Researcher: The target is an anti-sigma factor antagonist from Desulfovibrionaceae: MQAGLELVTEKRGQAIVLHPMGRLDNATATAFQQGVERVLAMGETRIVVDLAGLEYISSAGMRALLALAMQLRSRPQGAVAFARPAGMVQDVLKLAGFHQMFTIHATLEDALQG

The starting minibinder is: MSKSKLSEAEEIFVEEMAKFFSQQVNKLIKNNPSAEDNKMEMMESFVEFFGENEEEKERLREYIKEFLAQ

The two are predicted to dock like this:
Amino acid sequence: MQAGLELVTEKRGQAIVLHPMGRLDNATATAFQQGVERVLAMGETRIVVDLAGLEYISSAGMRALLALAMQLRSRPQGAVAFARPAGMVQDVLKLAGFHQMFTIHATLEDALQG
Amino acid sequence: MSKSKLSEAEEIFVEEMAKFFSQQVNKLIKNNPSAEDNKMEMMESFVEFFGENEEEKERLREYIKEFLAQ
């Protein structure tokens, strides 16, 4: 069936902002990873993931976010930040310990300044 | 019964996850030494959430303990 994820990208200053919209789950995690790979192939090293449009995330989705972070941390000057989780997504991030491993910002503006 | 059945690629990914987690924990402890009292609890939460099955979880624990012992 059709994927329930739309990934919008935009450049803001020296960062690329990723806006996953919809569901990040077993059915959509591969498409998300492919979109990320295209962005990383452009040579960008500073990524902000805006979670405001994400309605649902599964453990497979969390592994995809972790994989992105690991790829960036392995690069010189690589950096990842997450912004604006809400609802169940915020709960899942906390359960997984994401707040201990990453900087998670309440606003997109704060994520872009760090 | 359940022995390591991870492919070489899966084993590498699991080791990389463990390394990443351990590096974050070590940074946290460096900045807040009292966090060391919680490092095993943090490991278990990470393993339970990110391990896809019991074999992968066992491997994660082994790698994390190894990396944290350094």

All structures and binding effects here are computed, not measured.

Estimate whether E16M+M17Q+F20D+F21L improves, impairs or maintains binding. In the binder's first helix, M17 contacts target R63, L66 and M70, and F20 contacts target L66, A69, M70, R73 and F102. E16 grazes target M70, and F21 target M101.

Modeller: It likely impairs binding severely, and no reliable pose emerges. Putting polar glutamine and charged aspartate against a largely hydrophobic patch is a plausible cause.

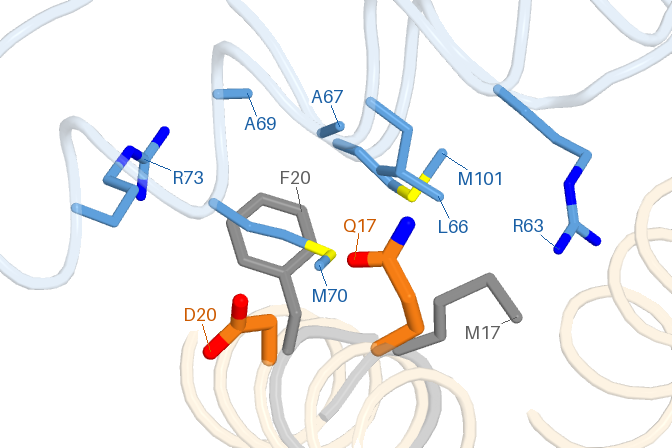
F20D and M17Q overlaid on the earlier pose near target L66 and M70, with old side chains gray, new ones orange and target residues blue. The close-ups each come from a single predicted structure, whose polar contacts are dashed; some don't hold up in repeat predictions, and the text doesn't count them.

Researcher: Is F13Y+E56G a predicted gain in affinity? Binder F13 rests against target R63 and M70, and E56, in the third helix, forms a salt bridge with that arginine.

Modeller: No, predicted affinity falls, and the pose becomes uncertain. Glycine cannot form the salt bridge and tends to destabilize helices, though the tyrosine may contribute.

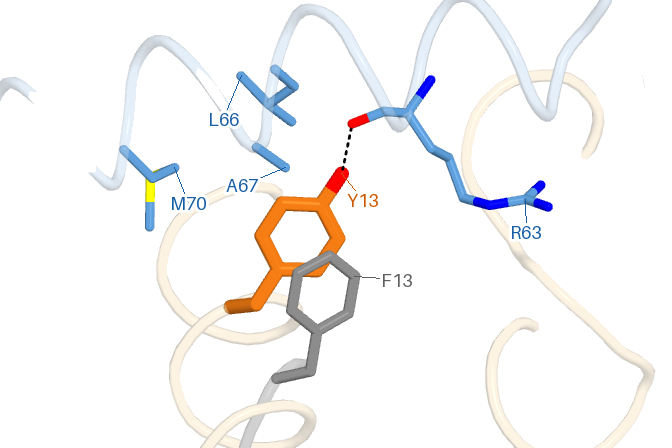
F13Y beside target R63, L66, A67 and M70.

Researcher: Could K27N+E52S+E56H cost the binder some grip? Its K27 sits near the like-charged target R73, while loop residue E52 and E56 both pair with target R63.

Modeller: Yes, the modelled grip loosens greatly, leaving no dependable pose. Losing both acidic partners of R63 probably outweighs any relief of repulsion near R73.

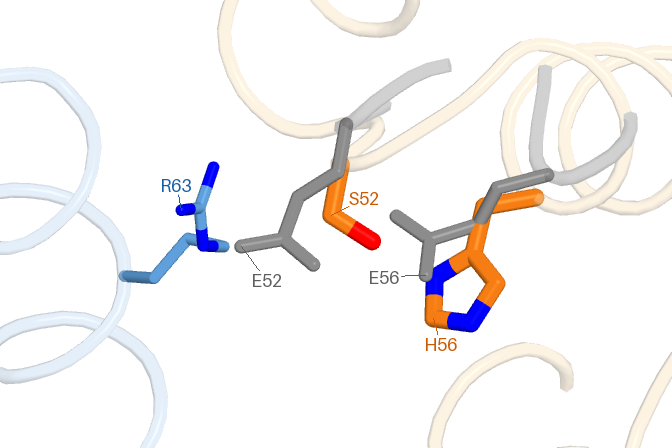
E52S and E56H around target R63.

Researcher: Predict which way F13M+F46M+E52D+E56D shifts affinity. Binder F46, in the second helix, contacts target L66 and M101; the other three meet target R63.

Modeller: Downward; affinity likely drops sharply, with no settled pose. Aspartate keeps the charge but has less reach, and methionine lacks a rigid ring. Either could matter.

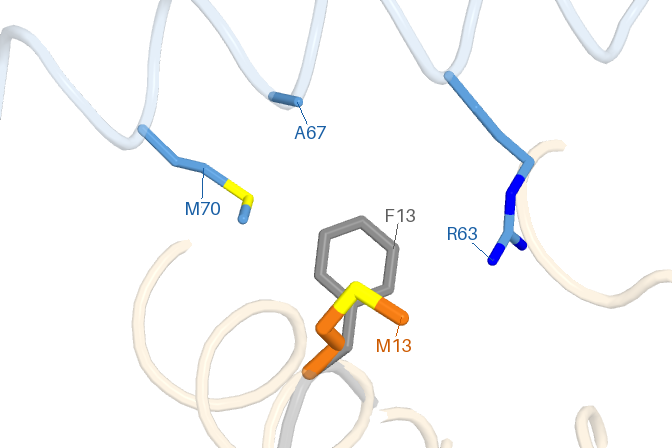
F13M overlaid on the earlier pose near target R63, A67 and M70.

Researcher: Tell me if F49H compromises binding. Binder F49, in the second helix, touches target S59, M62, V92, L95 and A96.

Modeller: It doesn't; predicted binding strengthens, making this the running best. H49 retains target M62, L95 and A96. A smaller, more polar ring may suit this spot, though the contacts alone don't explain the gain.

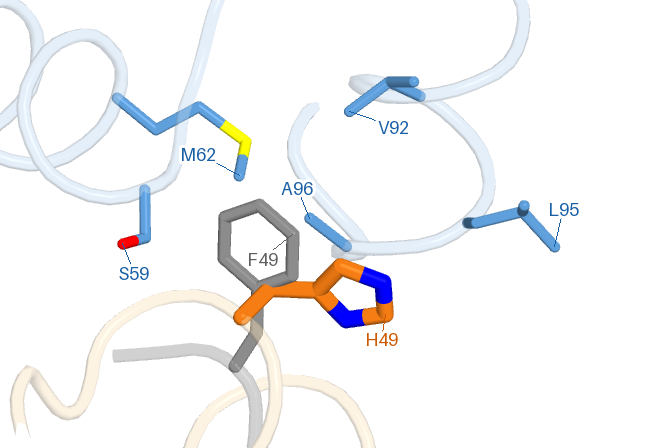
F49H among target S59, M62, V92, L95 and A96.

Researcher: Does H49Q+K65E lose or gain affinity relative to the running best? Binder H49 has the contacts you just named, while K65 has no lasting target contact.

Modeller: It loses a great deal of predicted affinity, and its placement is uncertain. Flexible glutamine may not replace the flat ring, but the charge reversal could also be responsible.

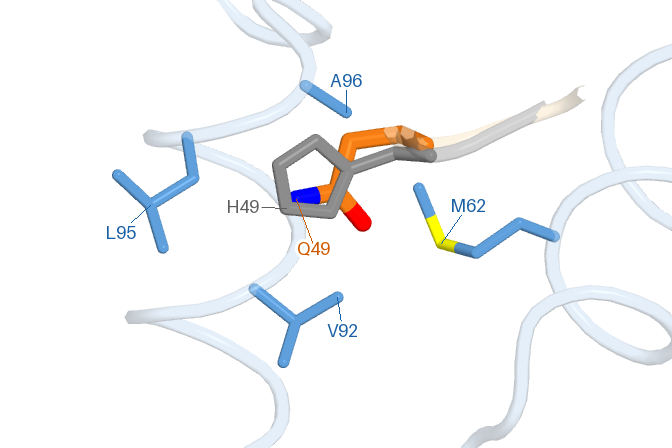
H49Q near target M62, V92, L95 and A96.

Researcher: Estimate the effect of F13L+M17F. Binder F13 now touches target R63, A67 and M70, and M17 touches target R63, L66 and M70.

Modeller: It likely impairs binding badly; no convincing pose remains. Both positions stay hydrophobic, so shape may be the problem, perhaps a ring crowding position 17.

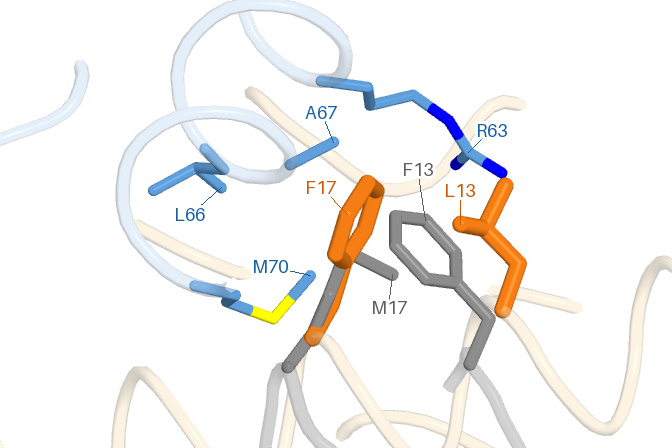
M17F and F13L facing target R63, L66, A67 and M70.

Researcher: Is S4Y+Q23D+Y63R+F67L expected to raise affinity? None of these binder residues touches the target consistently.

Modeller: No, computed affinity falls steeply, without a trustworthy pose. Interface contacts don't explain it. Replacing the third helix's aromatics Y63 and F67 might unsettle the binder's own fold.

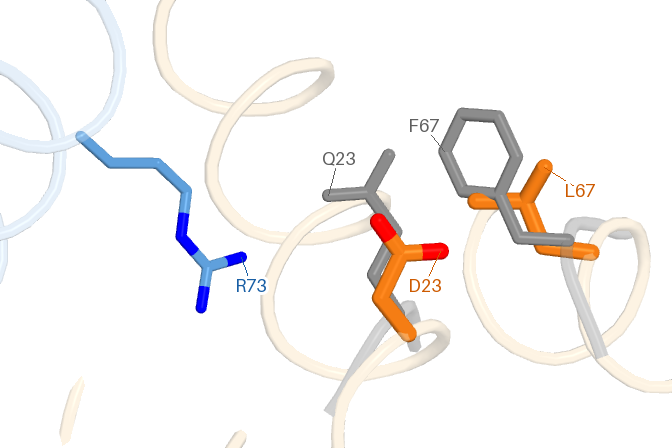
Q23D and F67L, shown with target R73.

Researcher: Could F20L+G51F weaken the grip? Binder F20 lies against target L66, M70, R73 and F102, and loop residue G51 skims target S59 and R63.

Modeller: Yes, the predicted grip is far weaker and the pose unresolved. Leucine may cover too little of the ring's patch, or the loop may need glycine's flexibility.

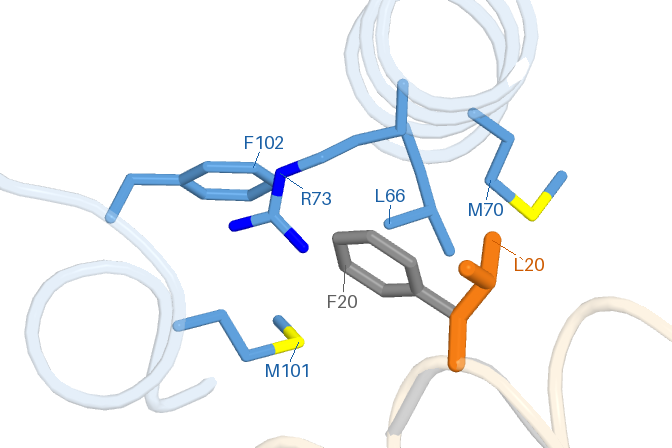
F20L overlaid on the earlier pose among target L66, M70, R73, M101 and F102.

Researcher: Predict the direction for Q23D+Q24I+F50I. Binder Q23 makes no stable contact, and Q24 touches target M101. F50, in the second helix, meets target M62, R63, L66, F98 and M101, with a backbone hydrogen bond to R63.

Modeller: Upward; affinity likely rises, and this becomes the running best. D23 forms a salt bridge with target R73, and I24 offers target M101 a hydrophobic partner. I50 keeps target M62, L66 and the hydrogen bond, while H49 loses target M62. The new charge pair may help, although Q23D also appeared in a losing candidate and no mutation is isolated.

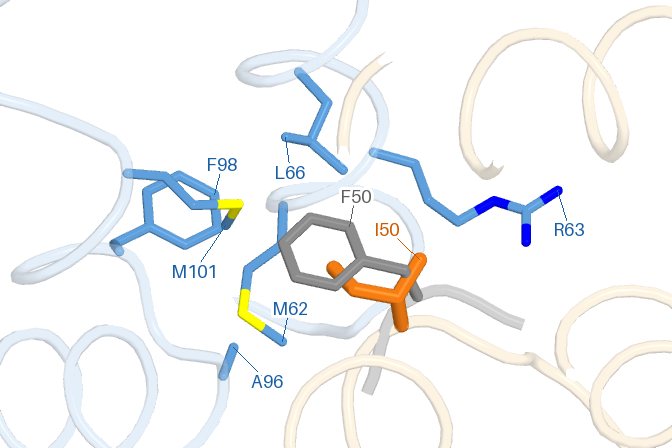
F50I among target M62, R63, L66, A96, F98 and M101.

Researcher: Tell me if M17W+F20I+D23E compromises binding. Binder M17 touches target R63 and M70, F20 spans the target patch from L66 to R73 plus F102, and D23 pairs with R73.

Modeller: Yes, modelled binding is heavily compromised, with no clear pose. Tryptophan may be too bulky and isoleucine too small, and glutamate could displace the charge.

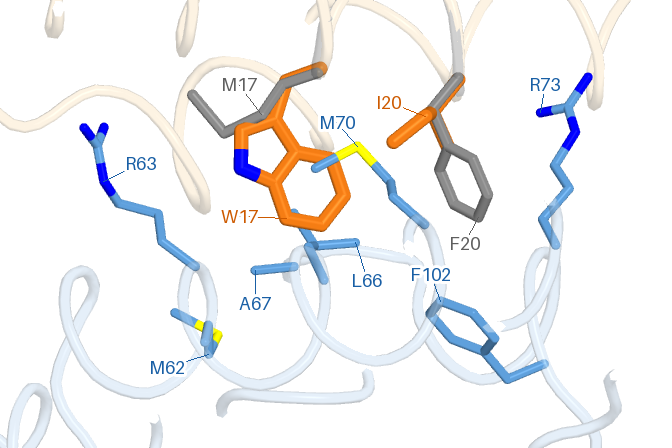
F20I and M17W overlaid on the earlier pose near target R63, L66, M70 and F102.

Researcher: Does E16F lose or gain affinity? Binder E16 only brushes target M70.

Modeller: It is predicted to lose a lot, and no reliable pose is found. So slight a contact doesn't explain that. This edge position may prefer a polar side chain, which would also fit the earlier candidate containing E16M.

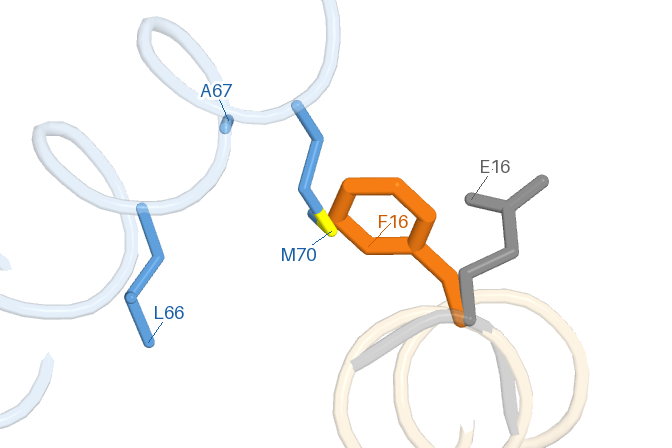
E16F overlaid on the earlier pose beside target L66, A67 and M70.

Researcher: Estimate what F21I+E56W does. Binder F21 grazes target M101, and E56 pairs with target R63.

Modeller: It likely impairs binding greatly, leaving the pose undetermined. Tryptophan removes an acidic partner of R63, and isoleucine, branched close to the backbone, may disturb the first helix.

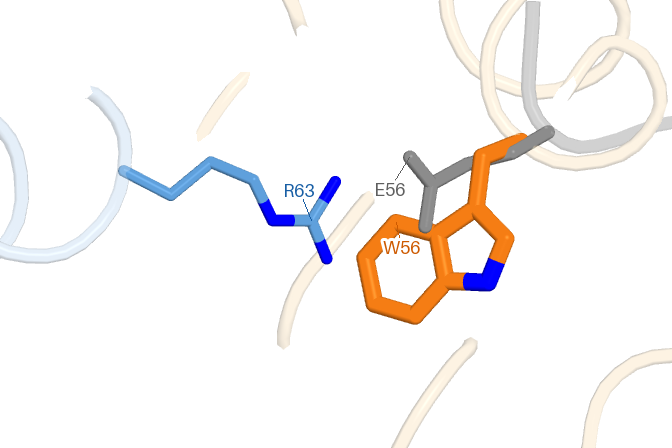
E56W overlaid on the earlier pose beside target R63.

Researcher: Is M17L+L28Q a predicted gain? Binder M17 contacts target R63 and M70, while L28, further along the first helix, has no regular partner.

Modeller: Yes, predicted affinity improves, giving a new running best. L17 nestles against target L66 and M70, Q28 hydrogen-bonds to the backbone of target Q100, and binder I50 picks up target A96. Compact hydrophobic packing and the added polar anchor could both contribute.

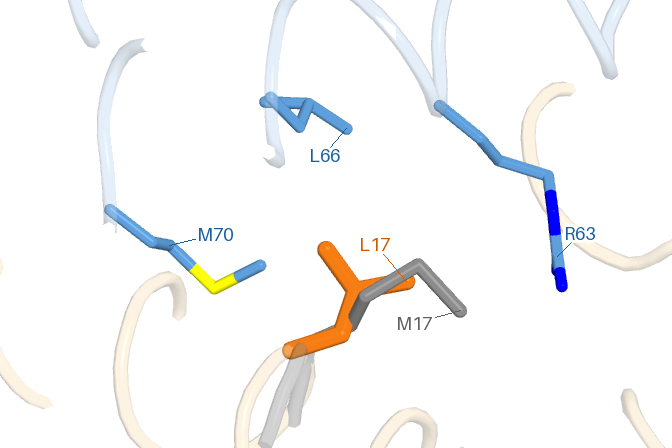
M17L beside target R63, L66 and M70.

Researcher: Could I24M+H49K+I50F+G51A cost some grip? Binder I24 touches target M101, and H49 touches target L95 and A96. I50 meets target M62, R63, L66 and A96, and G51 skims target S59 and R63.

Modeller: Yes, the computed grip loosens drastically, with no credible pose. Lysine brings charge to a hydrophobic spot, and alanine restricts the loop; either might be at fault.

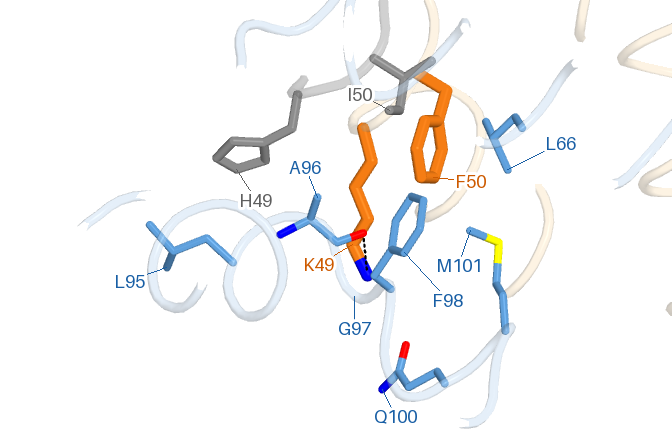
I50F and H49K near target L66, L95, A96, F98 and M101.

Researcher: Predict the shift for L17I+F21L. Binder L17 contacts target L66 and M70, and F21 lightly touches target M101.

Modeller: Downward; affinity likely drops far. I17 keeps M70 but loses L66, and L21 only grazes L66 and M101. Binder M42 gains target M101, while I50 loses target A96. Isoleucine's earlier branching may fit poorly, though losing the F21 ring could matter too.

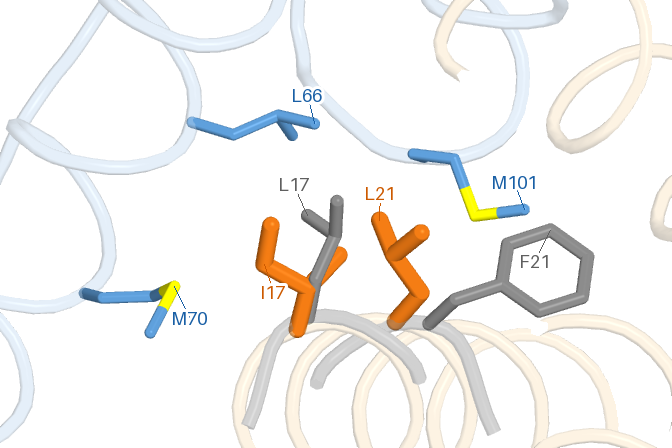
L17I and F21L facing target L66, M70 and M101.

Researcher: Tell me if I24F+H49Y+I50M+E56R compromises binding. Binder I24 meets target M101, H49 target L95 and A96, I50 the target's M62 and L66 patch, and E56 target R63.

Modeller: Yes, predicted binding suffers badly, and no pose is dependable. Arginine at 56 would repel its former partner, and the larger rings may add crowding.

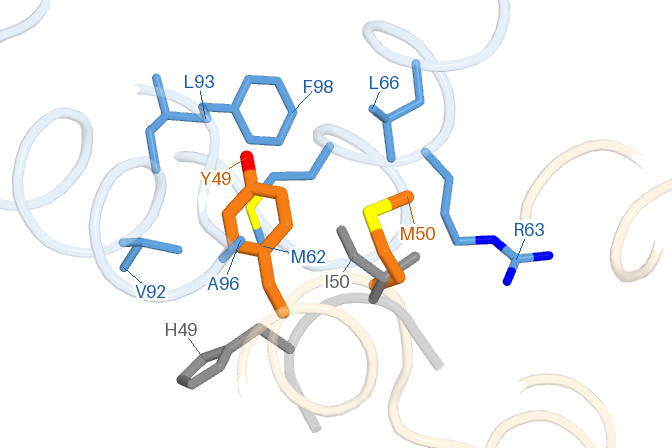
I50M and H49Y overlaid on the earlier pose near target M62, R63, L66 and A96.

Researcher: Does F21Y+H49F+I50Y+E55S lose or gain affinity? Binder F21, H49 and I50 sit as before, and E55 has no persistent target contact.

Modeller: It loses much of its predicted affinity. F49 touches target S59, M62 and A96. Y50 reaches target M101 and hydrogen-bonds to the backbone of target A96, while Y21 and S55 add nothing. However, binder F13 loses target M70, L17 loses target L66, and M42 loses target Q100. The bigger rings may gain locally while levering the rest away.

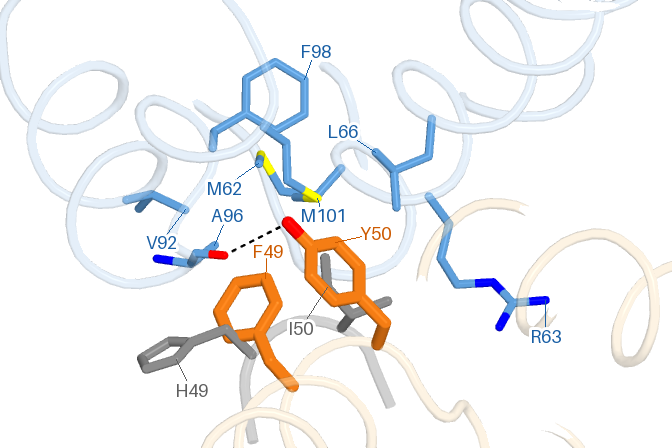
I50Y and H49F among target M62, R63, L66, A96 and M101.

Researcher: Estimate the effect of F13E+E16Q+M42Q+E58K. Binder F13 rests on target R63 and M70, and E16 brushes M70. M42, in the second helix, touches target Q100, and E58 has no steady partner.

Modeller: It likely improves binding and becomes the running best. E13 forms a salt bridge with target R63, while Q16, Q42 and K58 leave contacts at their positions unchanged. Binder L17 gains target R63, and I50 loses target A96. Another acid beside R63 is a plausible benefit, but the credit is shared.

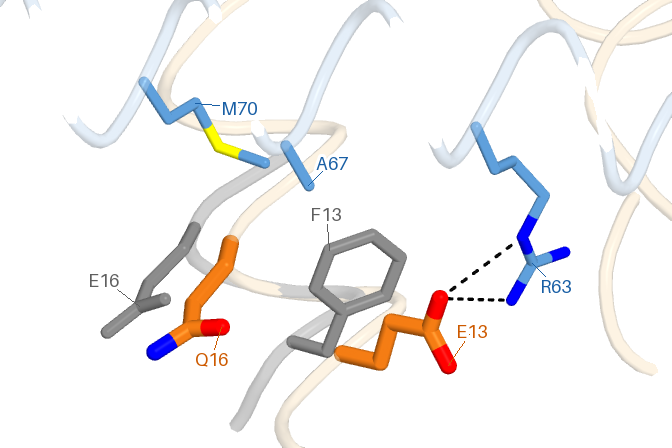
F13E and E16Q beside target R63, A67 and M70.

Researcher: Which design is best overall?

Modeller: That one, predicted to bind far better than the start, with a confidently modelled interface: MSKSKLSEAEEIEVEQLAKFFSDIVNKQIKNNPSAEDNKMEQMESFVEHIGENEEEKKRLREYIKEFLAQ

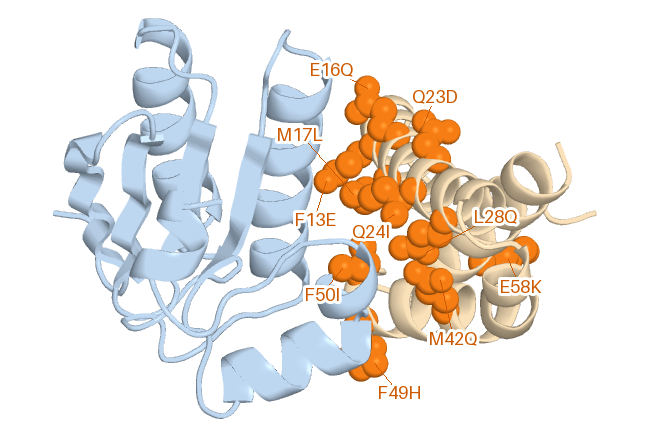
The final complex, with the target pale blue, the binder pale orange and side chains that differ from the start as orange spheres.

Researcher: What does this target want from a binder?

Modeller: The predictions favor a hydrophobic center flanked by acids. Binder F20, L17, F46 and I50 cover target L66 and its neighbors, with F21 and I24 against target M101. Binder E13, E52 and E56 surround target R63, and D23 pairs with target R73. At the edges, binder H49 and Q28 hydrogen-bond to the backbones of target L95 and Q100.

They favor keeping phenylalanine at binder position 20, leucine at 17, histidine at 49, compact isoleucine at 50 and a polar residue at 16. They disfavor bulky rings at 16, 17 and 50, removing or shortening the acids around target R63, and replacing binder G51. Only F49H and E16F appear alone, so the other preferences are inferred from combinations.